Engineer: What surface does this minibinder cover on its target, a STAS domain-containing protein from Shewanella?

The target sequence is: MATFTQKDKVCHISGQLGQSDVIDLWPKKESLLAPDTQVLELSLLEFSDSAGVAFLFELASLVANKGQKLVLKAPANQLRKLIQLYDLKDFFVKEVI

The starting binder is: QSIVERILNFLNELEKIVDEDGSDPEEFALNYESDGNAFMAYLPEIYKLKNPELIKKAKKLLKFFAKIFPDFSDIYSELLERLEQ

Co-folded model of the target and the binder:
Amino acid sequence: MATFTQKDKVCHISGQLGQSDVIDLWPKKESLLAPDTQVLELSLLEFSDSAGVAFLFELASLVANKGQKLVLKAPANQLRKLIQLYDLKDFFVKEVI
Amino acid sequence: QSIVERILNFLNELEKIVDEDGSDPEEFALNYESDGNAFMAYLPEIYKLKNPELIKKAKKLLKFFAKIFPDFSDIYSELLERLEQ
């Protein structure tokens, strides 16, 4: 299960974000990030599959609806490849670094 | 290519897969789970764009995926309601 640790305007996501995790987290999605979040720090997200990518972009869309575009910082290579595969870098995010 | 064209191309390809291989839900789910998740990742952008052709195709696909991915059925139902608004 992924853990969301808010530090100022950066939310650190750690652990695992697979299909079962997305199902469990989806009802909570509007409460996972502080309203002024600017960055998702992903270096400690050890596993994510394509469902995890979809969930991250659902979160990005919620933040974008409030006028803020997230930076996705330090995704692991597997997650970075999935974002490239789906060509998602311009959807609701400012950039992926 | 524009974002609308990119999404339309993806949805058109996904519709072909569903039309050709969607008769066996269990086989489809095994082979195309990643495509279903890609589709789910595009839905917030489809909703934002308000393009009638994209919405029509997405609704058709959502109804199909809600049947073959039952663990996500509540999620897909929410997304379908969002598009019907």

Analyst: A mostly helical face. Binder helix 2 runs across target Ser50, Ala51, Ala54 and Tyr86 to a hydrophobic loop patch of Leu88, Phe91 and Phe92. Helix 1 meets target Asp87 and Phe91, while helix 4 covers target Trp26. Every structure, gain, loss and neutral result here is a computed estimate, not a measurement. Each trial alters the parent sequence, meaning the best design so far.

Engineer: In binder helix 2, Tyr42 hydrogen-bonds to the target's Tyr86 backbone and touches Leu88 and Phe91, while Pro44 meets target Ser61 and Phe92. Is binding up, down or flat with Y42N+P44I?

Analyst: Far down, in the prediction, with no reliable bound arrangement. Asparagine may be too short to reach that backbone, or replacing proline may reshape the helix; the effects cannot be separated.

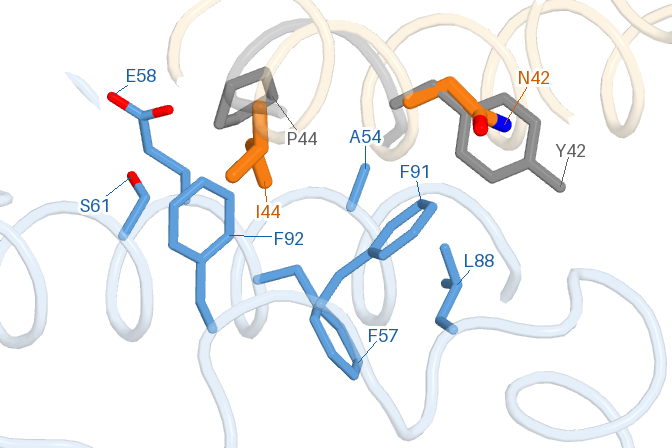
Y42N+P44I overlaid on the parent's pose, with old side chains gray, new ones orange and target residues, including Ser61, Leu88, Phe91 and Phe92, blue. Only one of the repeated predictions is pictured each time, with dashes for its possible hydrogen bonds; the description keeps to bonds found in a majority of the models.

Engineer: Binder Glu45, in helix 2, rests against target Phe91 and Phe92. What is the net effect of E45M?

Analyst: No net effect is predicted, so glutamate stays. Methionine keeps both rings and adds target Leu88, but losses elsewhere, including binder Tyr42's hydrogen bond, may offset that.

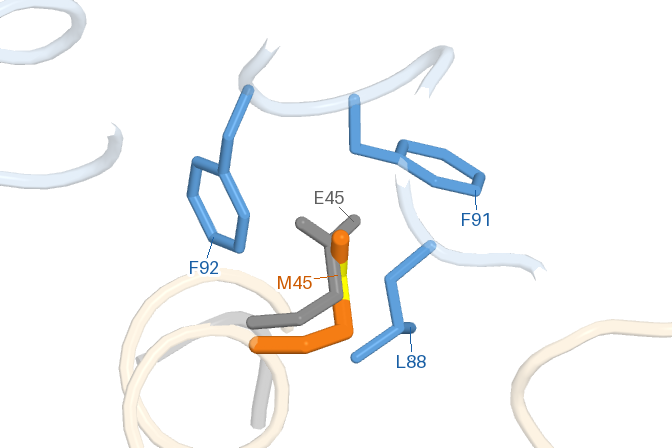
E45M beside target Leu88, Phe91 and Phe92.

Engineer: Binder Arg6, in helix 1, forms a salt bridge with target Asp87, and Ser34, in helix 2, hydrogen-bonds to target Tyr86. In which direction does R6Q+S34I push binding?

Analyst: Steeply downward, as modelled, and no dependable complex emerges. Glutamine lacks the charge and isoleucine the hydroxyl, so either could be responsible.

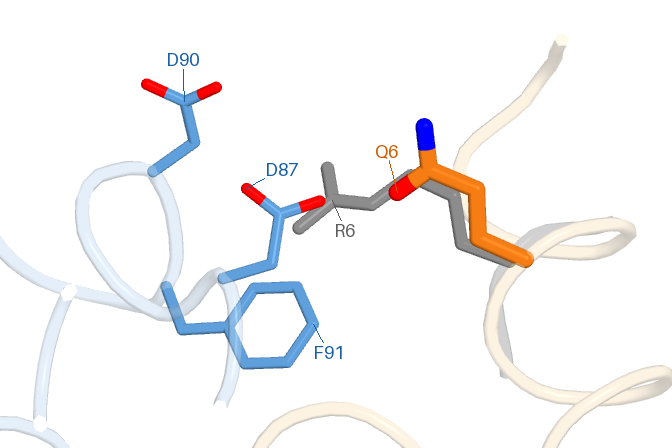
R6Q overlaid on the parent's pose, near target Asp87, Asp90 and Phe91.

Engineer: Binder Ile75, in helix 4, lies against target Ile23 and Trp26. Would I75L hurt?

Analyst: Yes, it's predicted to hurt. Leucine touches target Ala51 instead, while binder Arg6 loses its salt bridge and binder Asn37 its hydrogen bond to target Ser50. The different branching may shift how the whole binder sits.

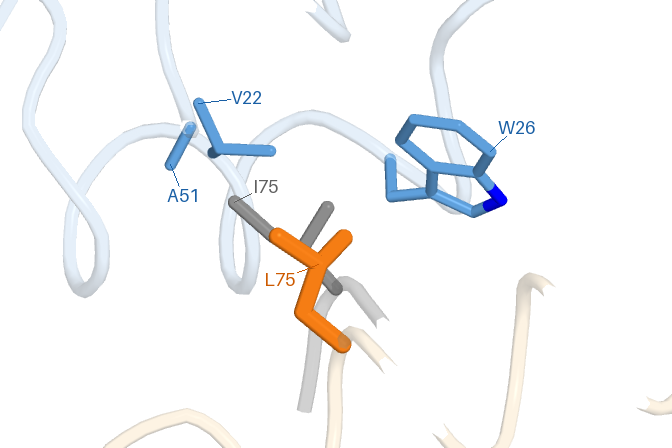
I75L near target Val22, Trp26 and Ala51, with the old binder overlaid on the new pose.

Engineer: Binder Glu78, also in helix 4, touches and hydrogen-bonds to target Trp26 and pairs with target Lys29, though it sits near the target's like-charged Glu58. Does E78W improve binding?

Analyst: No, predicted binding is far worse, with no trustworthy placement. Losing the salt bridge and adding a bulky ring probably outweigh any relief from repulsion.

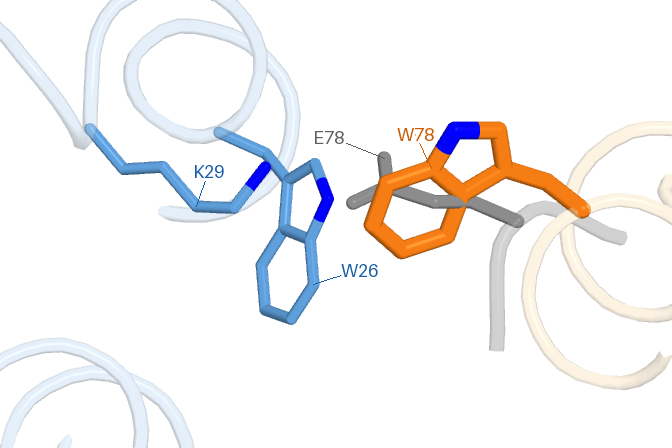
E78W overlaid on the parent's pose, beside target Trp26 and Lys29.

Engineer: Further along that helix, Arg82 forms a salt bridge with target Glu58, close to the target's positive Lys29. Up, down or flat for R82A?

Analyst: Sharply down, by the prediction, and the binder's position becomes uncertain. The bridge seems to matter more than the repulsion, perhaps because arginine also offsets the neighbouring acidic groups.

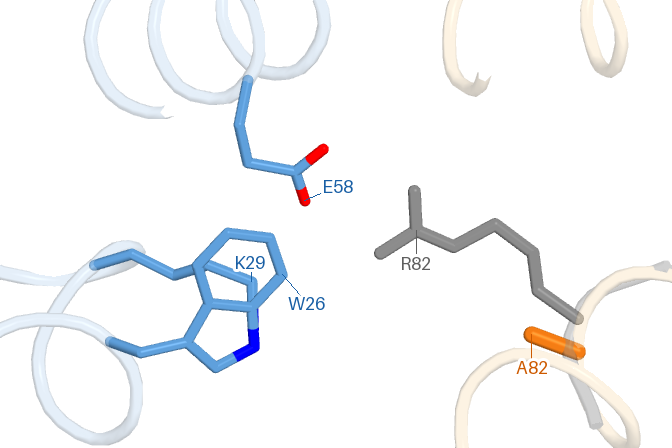
R82A overlaid on the parent's pose, near target Trp26, Lys29 and Glu58.

Engineer: Binder Ser34 bonds to target Tyr86, and Leu79, in helix 4, leans on target Trp26. What is the net effect of S34D+L79I?

Analyst: Essentially none is expected, so neither is kept. Asp34 hydrogen-bonds to target Ser50 instead, and Ile79 still meets Trp26. Packing around target Phe91 is reshuffled, and the trades may simply balance.

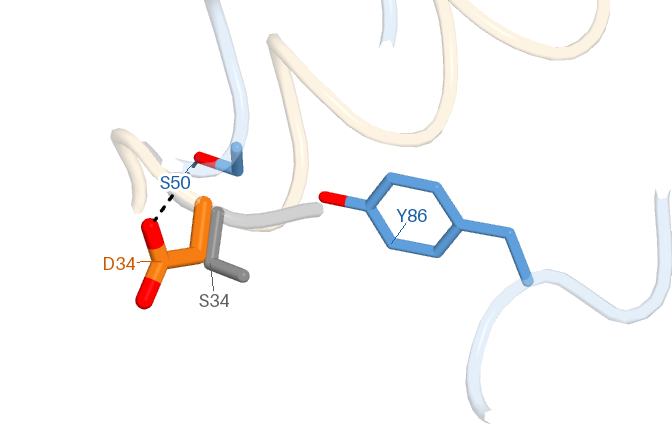
S34D with target Ser50 and Tyr86.

Engineer: Binder Tyr42 holds the target's Tyr86 backbone and contacts its Leu88 and Phe91. Which way does Y42K push binding?

Analyst: Strongly upward, as computed, and this becomes the parent sequence. Lysine keeps the backbone bond and the Phe91 contact but gives up Leu88. No added contact explains the gain. Possibly a long, flexible, positive side chain suits a loop carrying target Asp87 and Asp90.

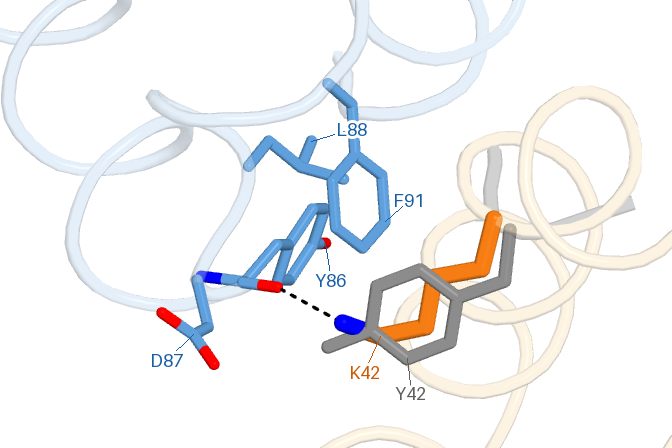
Y42K beside target Tyr86, Asp87, Leu88 and Phe91.

Engineer: Binder Lys48, in helix 2, lies on target Phe92. Would K48R hurt how the binder sticks?

Analyst: No, the prediction shows no real effect, and lysine stays. Arginine touches the same ring, so either long, positive side chain apparently serves.

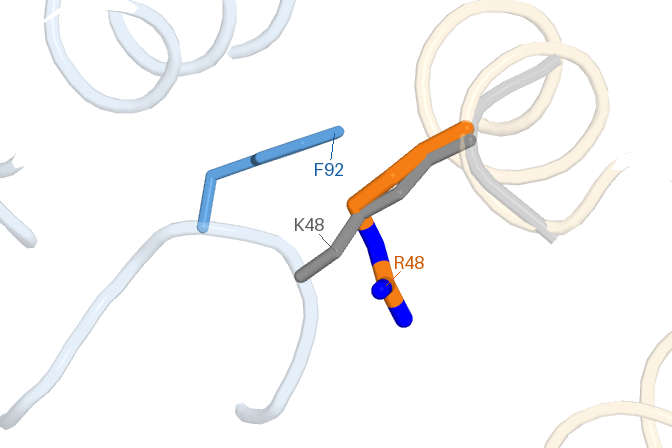
K48R beside target Phe92.

Engineer: Binder Ile3, in helix 1, touches target Phe91, and binder Ser34 still bonds to target Tyr86. Does I3V+S34D improve binding?

Analyst: Yes, predicted binding improves, and both join Y42K in the parent sequence. Val3 keeps Phe91, Asp34 touches and hydrogen-bonds to target Ser50, and binder Glu33 gains a hydrogen bond to target Gln19. Those polar contacts may help, but neither substitution is isolated, and S34D alongside L79I is neutral on the earlier parent.

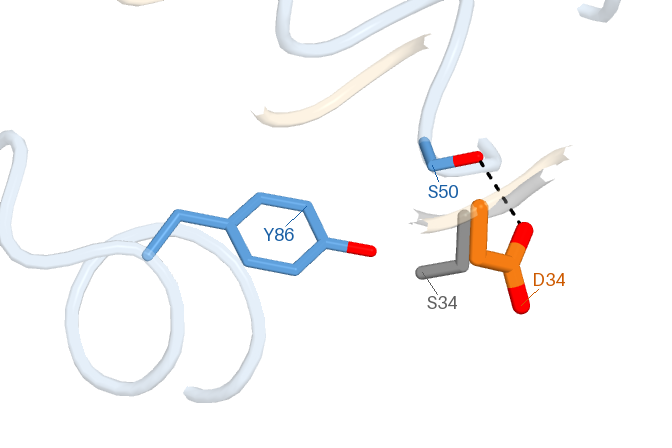
S34D, from I3V+S34D, with target Ser50 and Tyr86.

Engineer: Binder Asp34 now engages target Ser50, while Ala41, in helix 2, sits against target Ala54 and Leu88. Up, down or flat for D34I+A41I?

Analyst: Far down, as modelled. Ile34 only grazes target Ser50 and Tyr86. Ile41 adds target Val53 and Tyr86, yet binder Pro44 and Lys48 come off target Phe92. The lost hydrogen bond, or extra bulk wedging the helix away, could explain it.

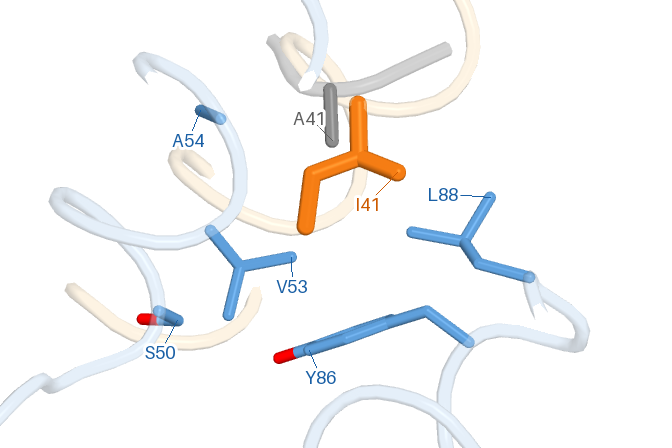
A41I among target Ser50, Val53, Ala54, Tyr86 and Leu88.

Engineer: Binder Ala38, in the same helix, touches target Tyr86. What is the net effect of A38W?

Analyst: A net loss in predicted binding. Tryptophan reaches target Ser50, Val53, Leu82 and Leu88 as well as Tyr86, so the contacts alone don't explain it. The ring may be too large to fit comfortably.

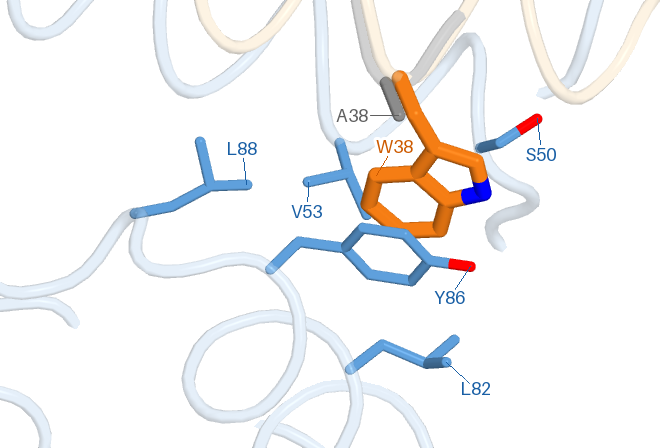
A38W among target Ser50, Val53, Leu82, Tyr86 and Leu88.

Engineer: In the current parent sequence, Arg6 forms salt bridges with target Asp87 and Asp90. In which direction does R6M push binding?

Analyst: Downward, by the prediction. Methionine makes no lasting contact with the target, suggesting that positive charge is what links this position to the acidic loop.

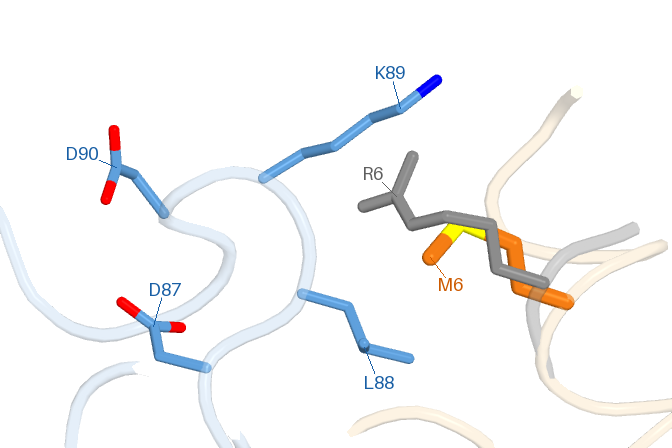
R6M near target Asp87, Leu88, Lys89 and Asp90.

Engineer: Binder Ala38 contacts target Tyr86, whereas Tyr47, also in helix 2, has no consistent target partner. Would A38V+Y47E hurt?

Analyst: No, little change is expected, and the parent sequence stands. Val38 still meets Tyr86, and Glu47 likewise finds no partner. Position 38 seems to accept modest extra bulk, at least in this pairing.

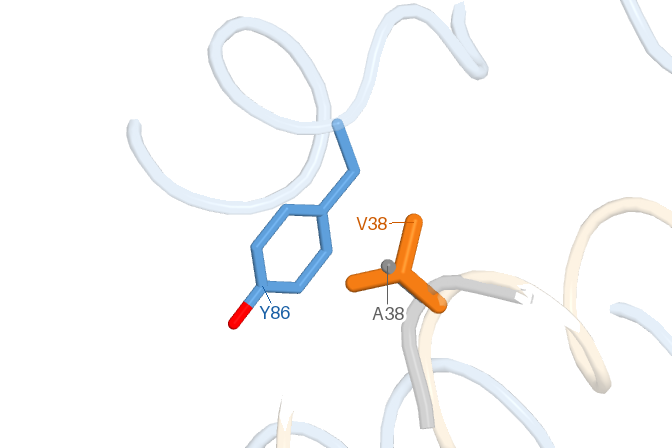
A38V beside target Tyr86.

Engineer: Binder Asn37, in helix 2, hydrogen-bonds to target Ser50 and nestles against it and Ala51. Does N37I improve binding?

Analyst: No, it makes computed binding much worse. Isoleucine still touches Ser50 but loses the hydrogen bond and Ala51, and binder Asp34 loses its own bond to Ser50. Asparagine probably supports a small polar network there.

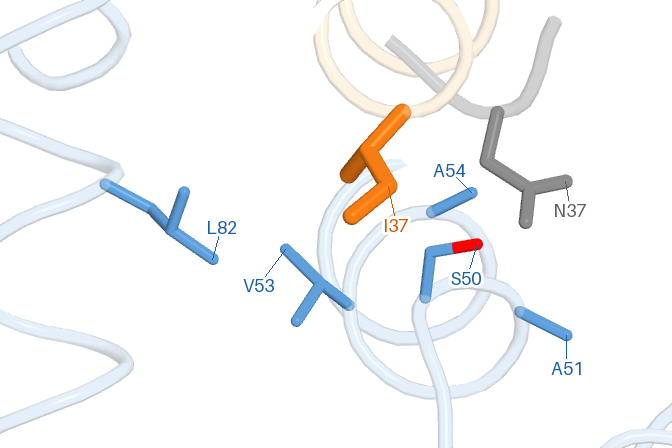
N37I near target Ser50, Ala51, Val53, Ala54 and Leu82.

Engineer: Binder Glu45 now touches target Phe91, and binder Glu78 retains its contacts with target Trp26 and its salt bridge to target Lys29. Up, down or flat for E45N+E78Q?

Analyst: Far down, according to the prediction. Asn45 keeps Phe91 and hydrogen-bonds to the target backbone at Tyr86 and Asp87. Gln78 hydrogen-bonds to Trp26 and Lys29, but the salt bridge and its packing against Trp26 disappear, and binder Pro44 and Lys48 leave target Phe92. The new bonds apparently cannot compensate, though either substitution could be the cause.

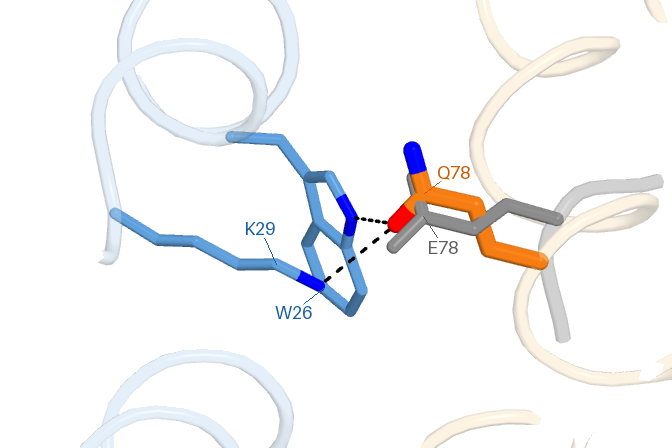
E78Q beside target Trp26 and Lys29.

Engineer: Which design comes out best overall?

Analyst: The one carrying I3V+S34D+Y42K, which has a confidently modelled interface and is predicted to bind far better than the start.

Its sequence is: QSVVERILNFLNELEKIVDEDGSDPEEFALNYEDDGNAFMAKLPEIYKLKNPELIKKAKKLLKFFAKIFPDFSDIYSELLERLEQ

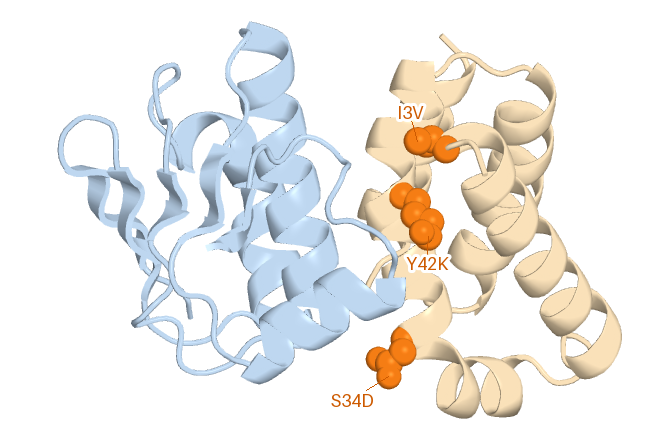
The whole final complex, with the target pale blue, the binder pale orange and the side chains changed by I3V+S34D+Y42K as orange spheres.

Engineer: What does this target want from a binder?

Analyst: The predictions favor long, positive side chains by the target's acidic loop: binder Arg6 for salt bridges, and binder Lys42, the clearest single gain, at the target's Tyr86 backbone. At target Ser50 they favor hydrogen bonding from binder Asn37, probably helped by Asp34. Binder position 38, and possibly 41, does best small, while binder Val3, Ile7, Pro44, Glu45 and Lys48 cover target Phe91 and Phe92. On helix 4, they favor Ile75 and an aliphatic residue at 79 against target Trp26, with binder Glu78 and Arg82 matching target Lys29 and Glu58.

They argue against removing those salt bridges, putting hydrophobic side chains in place of Ser50's polar partners, or crowding the underside of helix 2, even when the larger residue touches more of the target.